The problem at this site was to cover a partly hydrophobic helix and a neighbouring strand while also accommodating the acidic and basic side chains around them. The target was a BON domain-containing protein from Kocuria, possibly just one domain of it, and the binder was a 125-residue nanobody. All structures and binding effects described here came from calculation rather than experiment.

Target sequence: MTVITRTARPTATPVRDDVLRSLSARGIAVSSADVLSEGREWSVVVSGRPAALTETEVRIAVWNTVLNHTAVHGLPEPVDGVRIRLDG

Starting nanobody: QVQLQESGGGLVQAGGSLRLSCAASGRTSSRYDMGWFRKAPGKEREFVAAIDWNGDDPYYADSVKGRFAFSRDNAKNTVYLQMNSLKPEDTAVYYCVAIRVTPLEENPLKFKWYWGQGTQVTVSS

Modelled complex:
């Protein structure tokens, strides 16, 4: 654990990791997730999804997962929003 | 900017029903997904239901599926949450949320949230 503090915002990194893990468990593959403006904005690119989910359902799952895990970590919700791109 | 006003909360016995309303005003010309969240004492805010801006595909938390129904009245800029078979664990302040959907480029969308002030639902045993 020699580089535990290399990030300027370690609390944001655990939130991002949990979001990606939760989405992967639902079969939603994320190719990138950038947490911007100290957590005020997210940018997420989805690269894969189950055939049973519509584009709208995928987008709802992404932003809802962001809000839920942000709340679990005691961080403010991203007030500048979440950008979601569906590639694939 | 949109403003949301919830109504329809109250005290009801277990097994009963309530219908929550959320009226939107202000800048309502933008694309808004709509949703409901709830907050009980000692718990984190919990997702309840959402519907996309087209109104076609309601999405529910597992704890409310089959008991709650989300609908909208486009003429009144109002959405409703019909809550049936209520249980004491449904007791919470219910918040309406408008999620602004902004197209940025081909395919990507930006989502922002605007919260109502909440309405209390109390389910007695």
């Amino acid at each position: 654990m020699t580089v535990i503090t290399r990030t300027a915002r370690p609390t944001a990194t655990p939130v991002r990791d949990d979001v990606l893990r939760s989405l992967s468990a639902r079969g939603i593959a994320v190719s990138s997730a950038d947490v911007l403006s100290e957590g005020r904005e997210w940018s997420v690119v989805v690269s894969g999804r189950p055939a049973a989910l519509t584009e709208t359902e995928v987008r709802i799952a992404v932003w809802n997962t962001v809000l839920n895990h942000t709340a679990v970590h005691g961080l403010p919700e991203p007030v500048d929003g979440v950008r979601i791109r569906l590639d694939g | 900017q949109v403003q949301l006003q919830e109504s329809g909360g109250g005290l009801v016995q277990a097994g009963g029903s309530l219908r929550l309303s959320c009226a939107a005003s202000g800048r309502t010309s933008s694309r808004y997904d709509m949703g409901w969240f709830r907050k009980a004492p000692g718990k984190e805010r919990e997702f309840v239901a959402a519907i996309d801006w087209n109104g076609d595909d309601p999405y529910y938390a597992d704890s409310v599926k089959g008991r709650f129904a989300f609908s909208r009245d486009n003429a009144k800029n109002t959405v409703y949450l019909q809550m049936n078979s209520l249980k004491p664990e449904d007791t919470a302040v219910y918040y309406c949320v408008a999620i602004r959907v902004t197209p940025l480029e081909e395919n990507p969308l930006k989502f922002k949230w605007y919260w109502g002030q909440g309405t209390q639902v109390t389910v007695s045993s």

Residues were numbered sequentially along each chain, not by an antibody scheme. In the starting model, the nanobody's CDR3 ran along target strand residues V82 to L86 and reached across to W63 on the helix. Each mutant was built on, and compared with, the best design so far, called the reference.

The first mutant combined K110->G and F111->Y in CDR3, and computed binding went down sharply. Binder K110 had formed a salt bridge with target E41, hydrogen-bonded to the D80 backbone and lain against R83. Binder F111 had rested on target R59, W63 and I84, pairing its backbone with V82. Glycine removed a charge and tyrosine put a hydroxyl into a largely nonpolar patch. Either might have hurt, but the mutant had no reliable pose to inspect.

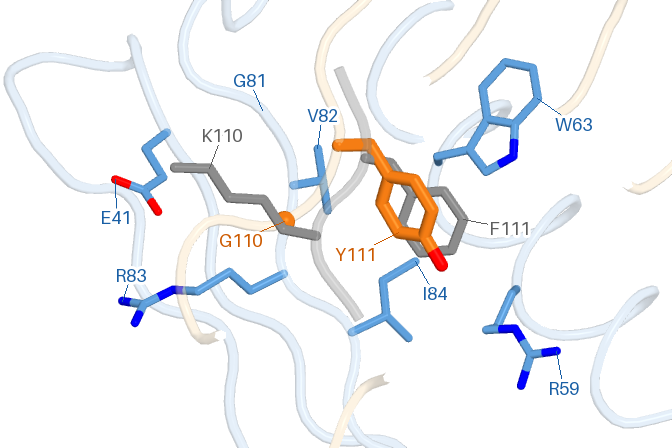
F111->Y and K110->G laid onto the earlier pose near target E41, R59, W63 and R83, with old side chains gray, new ones orange and target residues blue. These views use one predicted model apiece and draw its polar contacts as dashes; the text follows the consensus of the predictions, so the two can differ.

D52->H and Y59->F in CDR2, together with F111->I, were strongly disfavored by the calculation. Binder D52 and Y59 had only grazed target T56 and R26, respectively. Suspicion therefore fell on position 111, where a branched side chain might not have replaced a flat ring against target W63, although no trustworthy complex emerged to show this.

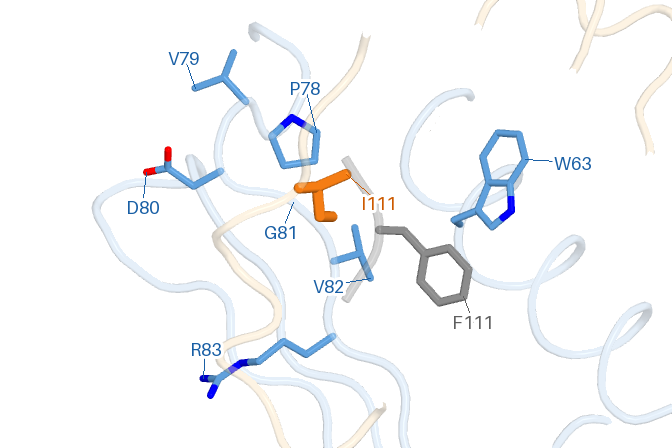
F111->I laid onto the earlier pose, near target W63, V82 and R83.

The combination of D33->S, P108->N and F111->L was predicted to diminish binding greatly. Binder D33, in CDR1, had no lasting contact, while P108 had leaned on target R85. Leucine kept position 111 hydrophobic but smaller and no longer aromatic. The mutant could not be placed with confidence, and the replacements could not be judged separately.

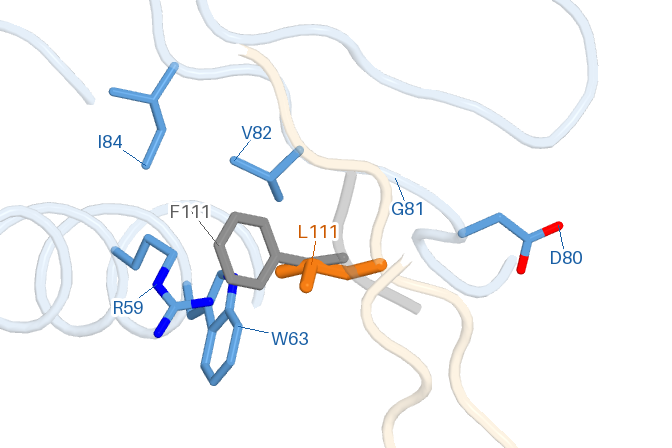
F111->L with target R59, W63, V82 and I84.

With L109->E alone, computed binding fell steeply. The binder's leucine had packed against target R59 while its backbone paired with I84. A glutamate beside an arginine looked complementary, yet no dependable pose was found. Possibly this version of the loop needed the leucine's packing, but the contacts did not settle it.

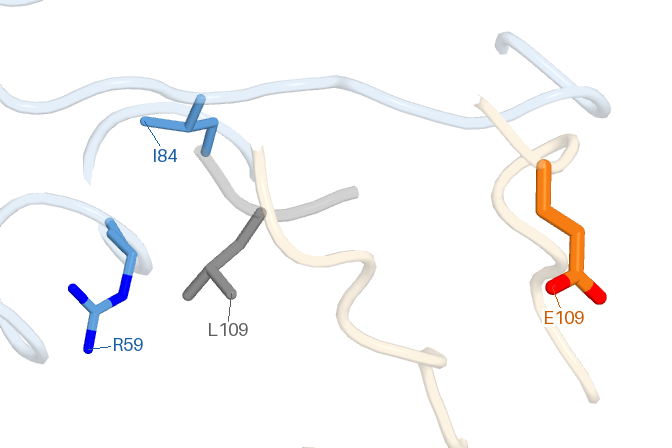
L109->E laid onto the earlier pose, beside target R59 and I84.

Y59->L, I99->V and N107->D were disfavored as a set, and the pose became uncertain. Binder Y59 had been marginal, but in CDR3, I99 had touched target W63, and N107 had lain against R85 and hydrogen-bonded to the L86 backbone. Valine offered less reach, and aspartate lacked asparagine's side-chain hydrogen-bond donor, so either could have contributed.

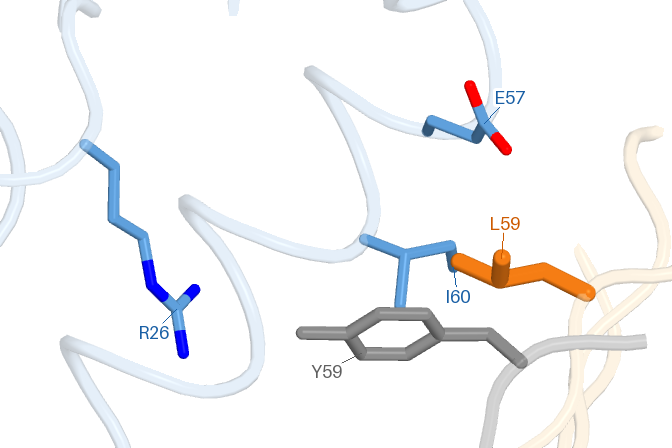
Binder Y59->L with target R26, E57 and I60.

A mutant carrying N107->V, K110->V and F111->W was predicted to diminish binding severely, with no credible docking geometry. The valines could reproduce neither binder N107's side-chain hydrogen bonding nor K110's salt bridge to target E41. Those losses obscured any effect of the larger ring at 111.

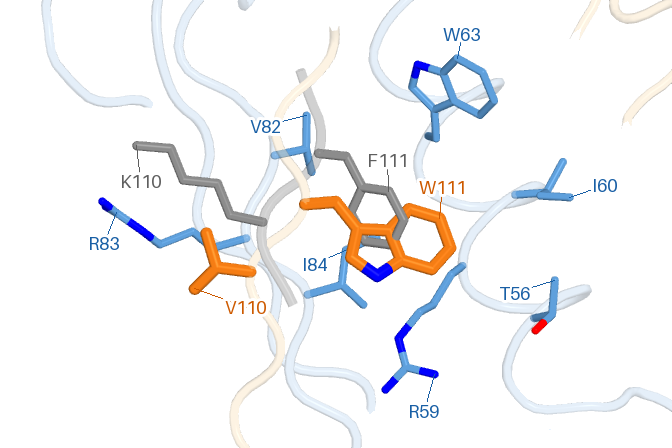
F111->W and K110->V among target R59, I60, W63 and R83.

The single replacement P108->D was predicted to boost binding greatly. Proline had only rested against target R85; aspartate kept that contact, added packing on R83 and formed a salt bridge with it. Binder N107 gained backbone hydrogen bonds to target R59 and L86, and framework R45 gained one to target N64. An acid plausibly suited the spot between these arginines, and removing proline may also have let the loop settle. This mutant became the reference.

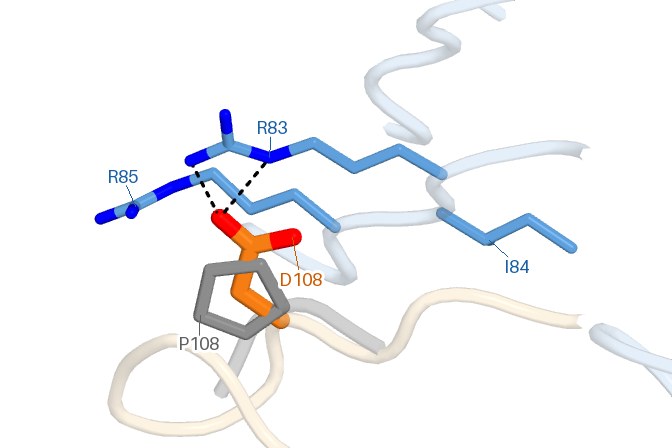
P108->D beside target R83, I84 and R85.

When I99->R was paired with E105->D, computed binding dropped a long way and the complex was no longer well defined. Binder E105 had merely brushed target R85, whereas I99 had packed on W63. Putting a long, charged side chain into that nonpolar contact seemed the likelier cause.

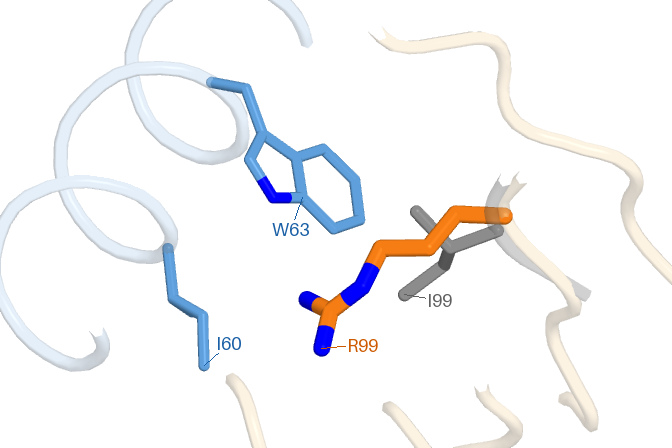
I99->R laid onto the earlier pose, near target I60 and W63.

L104->Y with L109->E was favored by the calculation. The binder's new tyrosine lay against target R83, as leucine had. E109 kept the backbone pairing with target I84 and replaced simple packing on R59 with a salt bridge. Binder F37 picked up target I60, K110 picked up G81, and N107 gained a hydrogen bond to the L86 backbone. The same glutamate had been heavily disfavored in the starting design, so its effect apparently depended on D108, Y104 or both. Both replacements were carried into the new reference.

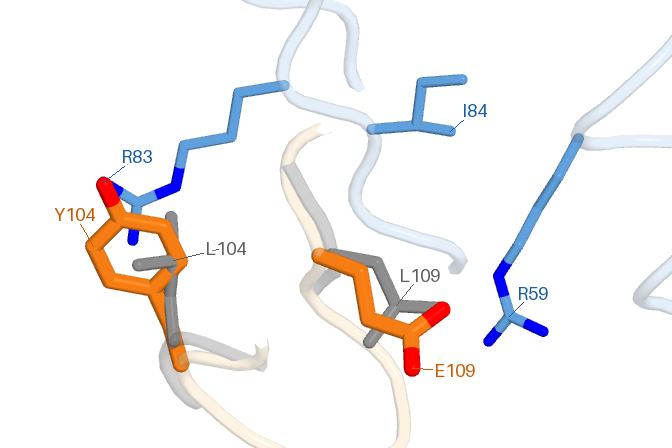
L109->E and L104->Y with target R59, R83 and I84.

Y104->L, E109->P and F111->L together sent computed binding far down, leaving no reliable pose. Proline could not make binder E109's salt bridge to target R59, and it lacked a backbone NH for pairing with I84. The mutant also gave up the aromatic rings facing target R83 and W63, so there were several plausible causes.

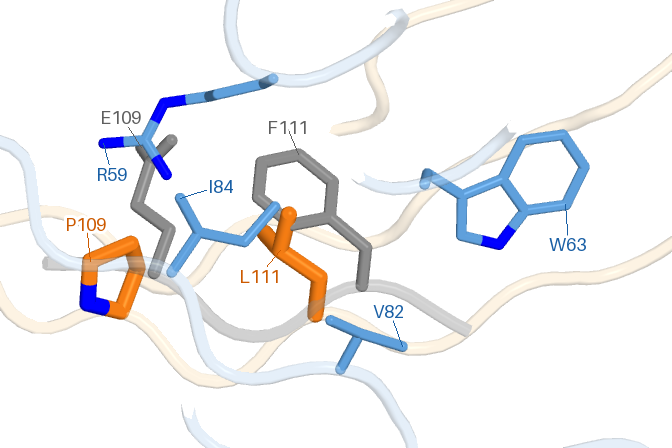
F111->L and E109->P near target R59, W63, V82 and I84.

Y104->L with K112->I was predicted to diminish binding. Leucine still touched target R83, and isoleucine touched D80 as lysine had. However, binder N107 lost a hydrogen bond to the target L86 backbone, and W113 lost its hydrogen bond to E77 and its contact with G81. The cost may have come from a subtly shifted loop, or from removing a positive charge near target D80.

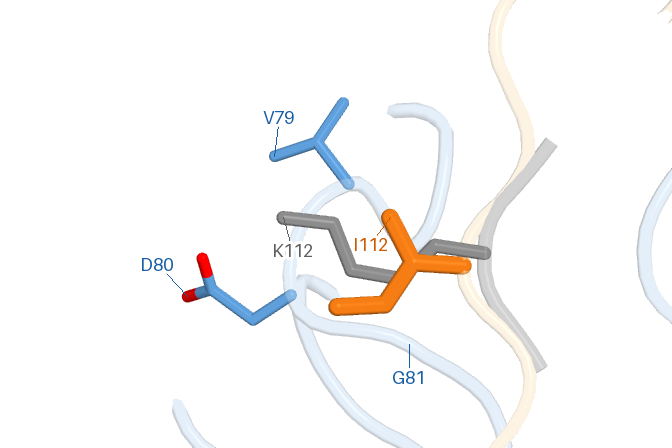
K112->I beside target V79, D80 and G81.

Computed binding also went down for Y104->R with K112->M. The binder's arginine packed on target R83 but brought like charges together, and methionine only skimmed target V79, D80 and G81. Binder N107 again lost a bond to the L86 backbone, and K110 lost contact with G81. This and the previous mutant suggested value in Y104, K112 or both, without separating them.

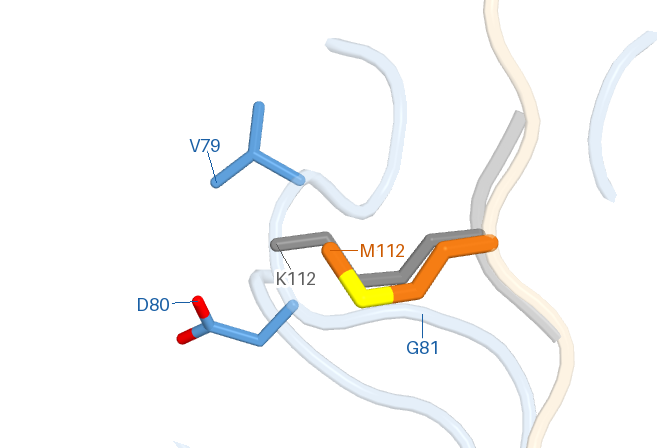
K112->M beside target V79, D80 and G81.

The calculation strongly disfavored I99->F with K110->Y and gave no convincing placement. Phenylalanine added bulk where binder I99 had met target W63. Tyrosine could not reproduce K110's salt bridge to target E41, and might not have fitted its place along D80, G81 and R83.

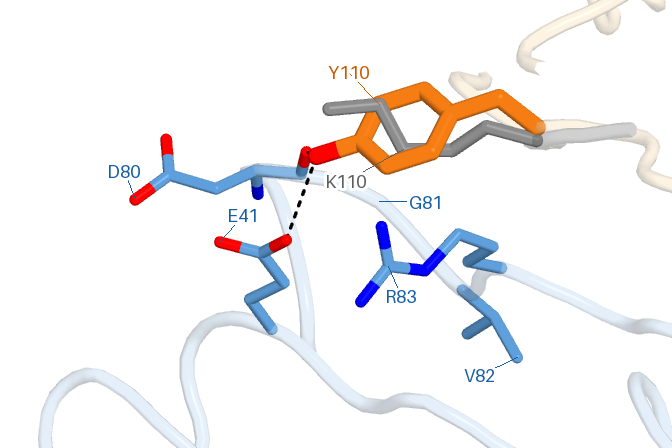
K110->Y among target E41, D80, G81 and R83.

I99->F with E109->D was predicted to diminish binding by a wide margin. Binder F99 still packed on target W63, but D109 lost both the R59 salt bridge and the I84 backbone pairing, making only glancing contact with R83. Binder E105 gained a salt bridge to target R85, while F37 left I60 and N107 lost a bond to L86. Aspartate may have been too short to reach R59, or the larger ring at 99 may have displaced the loop.

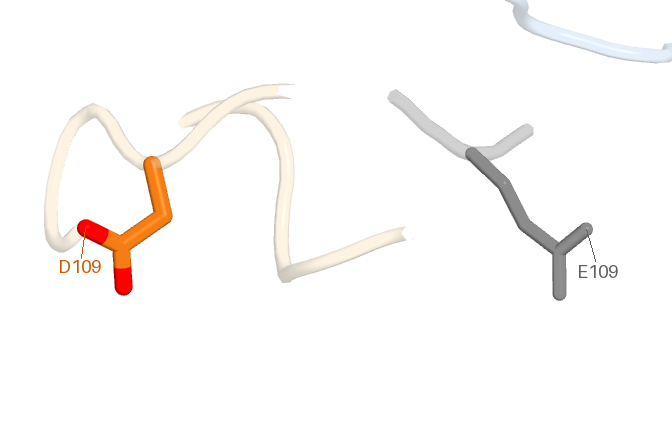
E109->D with the old binder laid onto the new pose, where no target residue was close enough to draw.

For E109->Q with W113->D, computed binding went down markedly. Glutamine kept the target I84 backbone pairing and touched R59, but formed no salt bridge. Binder W113 had spread across target W63, L67, E77, P78, G81 and V82, hydrogen-bonding to E77; aspartate retained only W63, through packing and a hydrogen bond. An acid probably suited this nonpolar patch poorly, especially with E77 nearby, though the lost charge at 109 could also have mattered.

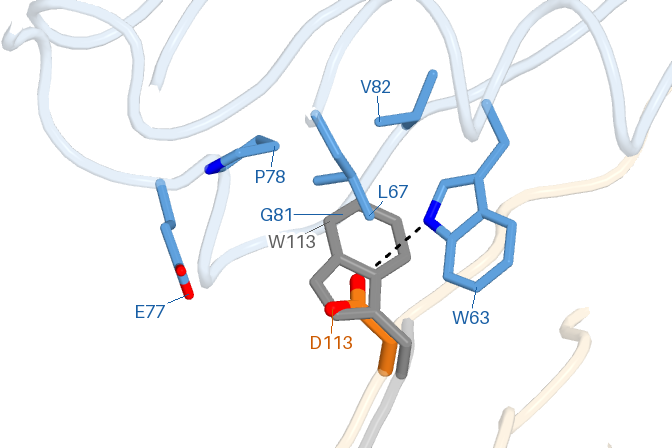
W113->D with target W63, L67, E77 and P78.

N107->M with F111->W was heavily disfavored, and its pose could not be trusted. Binder N107 had held the target L86 backbone through both its own backbone and its side chain, and methionine could not supply the latter bond. As before, the tryptophan facing target W63 arrived alongside the loss of N107, so its own effect was unclear.

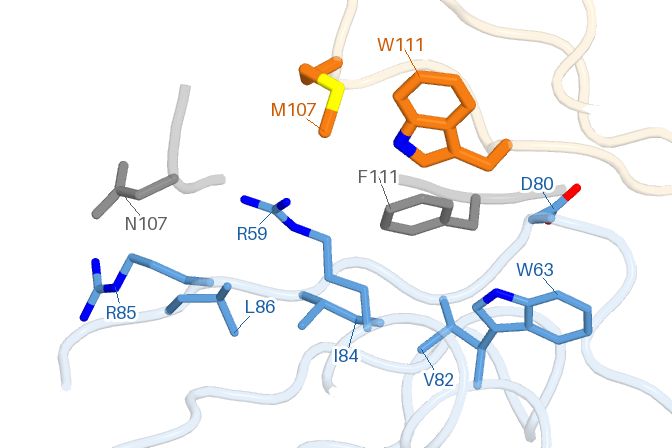
F111->W and N107->M laid onto the earlier pose, near target R59, W63 and L86.

N54->D, F111->W and W113->H were together predicted to boost binding. Binder position 54, in CDR2, made no steady contact before or after. W111 kept target R59, W63 and the V82 backbone pairing, and reached I60 in place of I84. The smaller H113 covered less but retained target W63, L67 and the hydrogen bond to E77. Binder F37 lost target I60, and K112 lost its packing on D80. Shrinking one ring may have made room for enlarging the other, and unlike the earlier W111 mutants this one kept N107. No single replacement could be credited, and all three entered the reference.

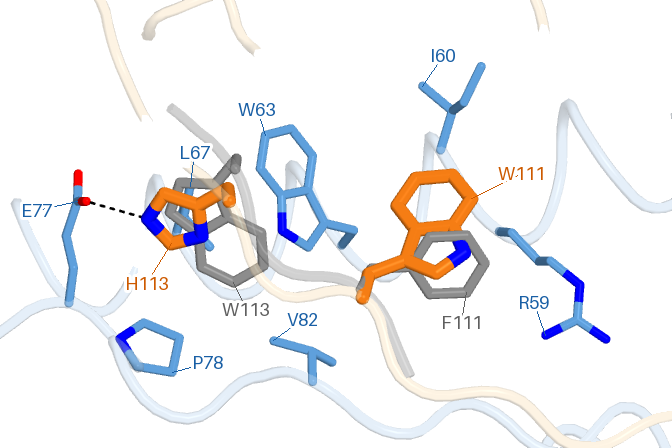
W113->H and F111->W against target R59, I60, W63, L67 and E77.

N107->H, E109->G and K112->Y brought a large fall in computed binding, with no well-defined complex. Binder N107 had been hydrogen-bonded to target R59, L86 and D87, and E109 had supplied the R59 salt bridge. Since K112 by then hardly touched target V79 to G81, the replacements at 107 and 109 were the more likely causes.

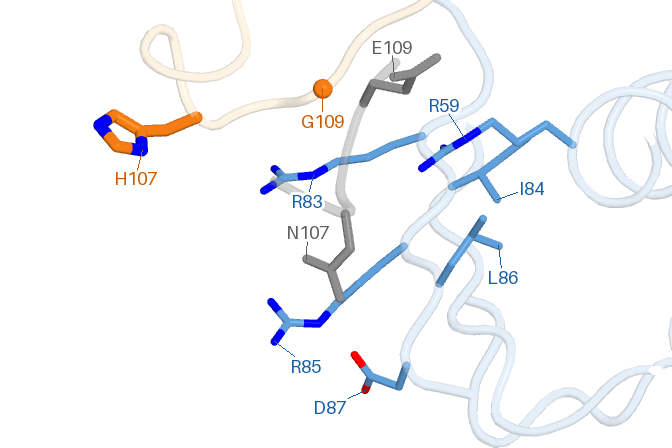
N107->H and E109->G laid onto the earlier pose, near target R59, I84, L86 and D87.

D52->E with D56->G, both in CDR2, left computed binding essentially unchanged. Neither binder residue had made steady contact. The longer E52 reached a hydrogen bond with target T56, while G56 stayed unengaged. Binder Y59 gained contact with target E57 and H113 with E77, but N107 lost a bond to the L86 backbone. These gains and losses may have cancelled, and the reference was retained.

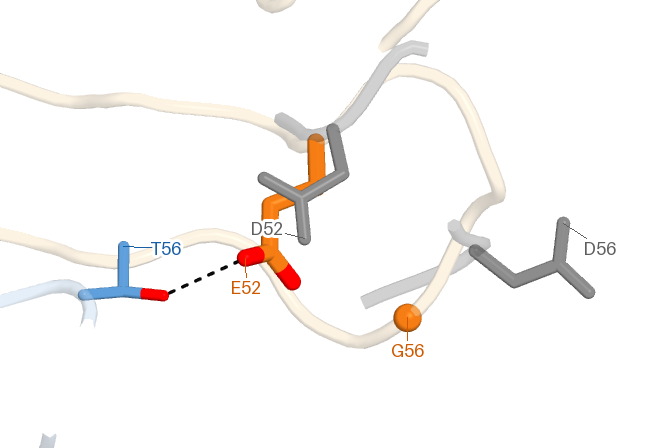
Binder D52->E and D56->G, with target T56.

The best design overall carried N54->D, L104->Y, P108->D, L109->E, F111->W and W113->H. It was predicted to bind far better than the starting nanobody, with a confidently modelled interface.

Final nanobody: QVQLQESGGGLVQAGGSLRLSCAASGRTSSRYDMGWFRKAPGKEREFVAAIDWDGDDPYYADSVKGRFAFSRDNAKNTVYLQMNSLKPEDTAVYYCVAIRVTPYEENDEKWKHYWGQGTQVTVSS

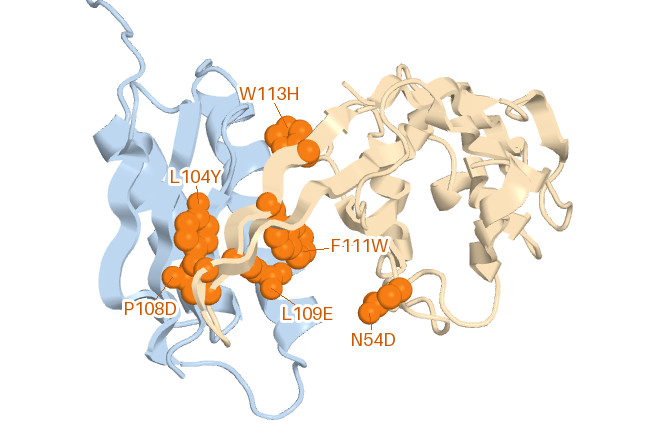
The final complex, with the target pale blue, the binder pale orange and side chains that differ from the start shown as orange spheres.

Taken together, the predictions favored a CDR3 that paired its backbone with the target strand, binder 107 with L86, 109 with I84 and 111 with V82, and placed complementary charges along it. The clearest preference was for aspartate over proline at binder 108, between target R83 and R85. Glutamate at 109 paired with target R59, but was favored only with D108 and Y104 present, the latter lying against R83. Lysine at 110 answered target E41, and asparagine at 107 supplied hydrogen bonds to L86 and D87.

On the helix, the predictions favored covering target W63 and its neighbours I60 and L67 with hydrophobic and aromatic groups. That meant isoleucine at binder 99, phenylalanine or tryptophan at 111 (tryptophan was favored only alongside H113 and D54), and a ring at 113 able to hydrogen-bond to target E77. Framework F37, F47 and W115 completed that cover, while the CDR2 replacements showed no clear benefit of their own.

Every mutant that replaced binder I99, N107 or K110 was disfavored, as were those with an aliphatic residue at 111, an acid at 113, arginine at 104, or a shortened or neutral substitute for E109. Those replacements all came in combinations, so they marked risks to avoid rather than individually established penalties.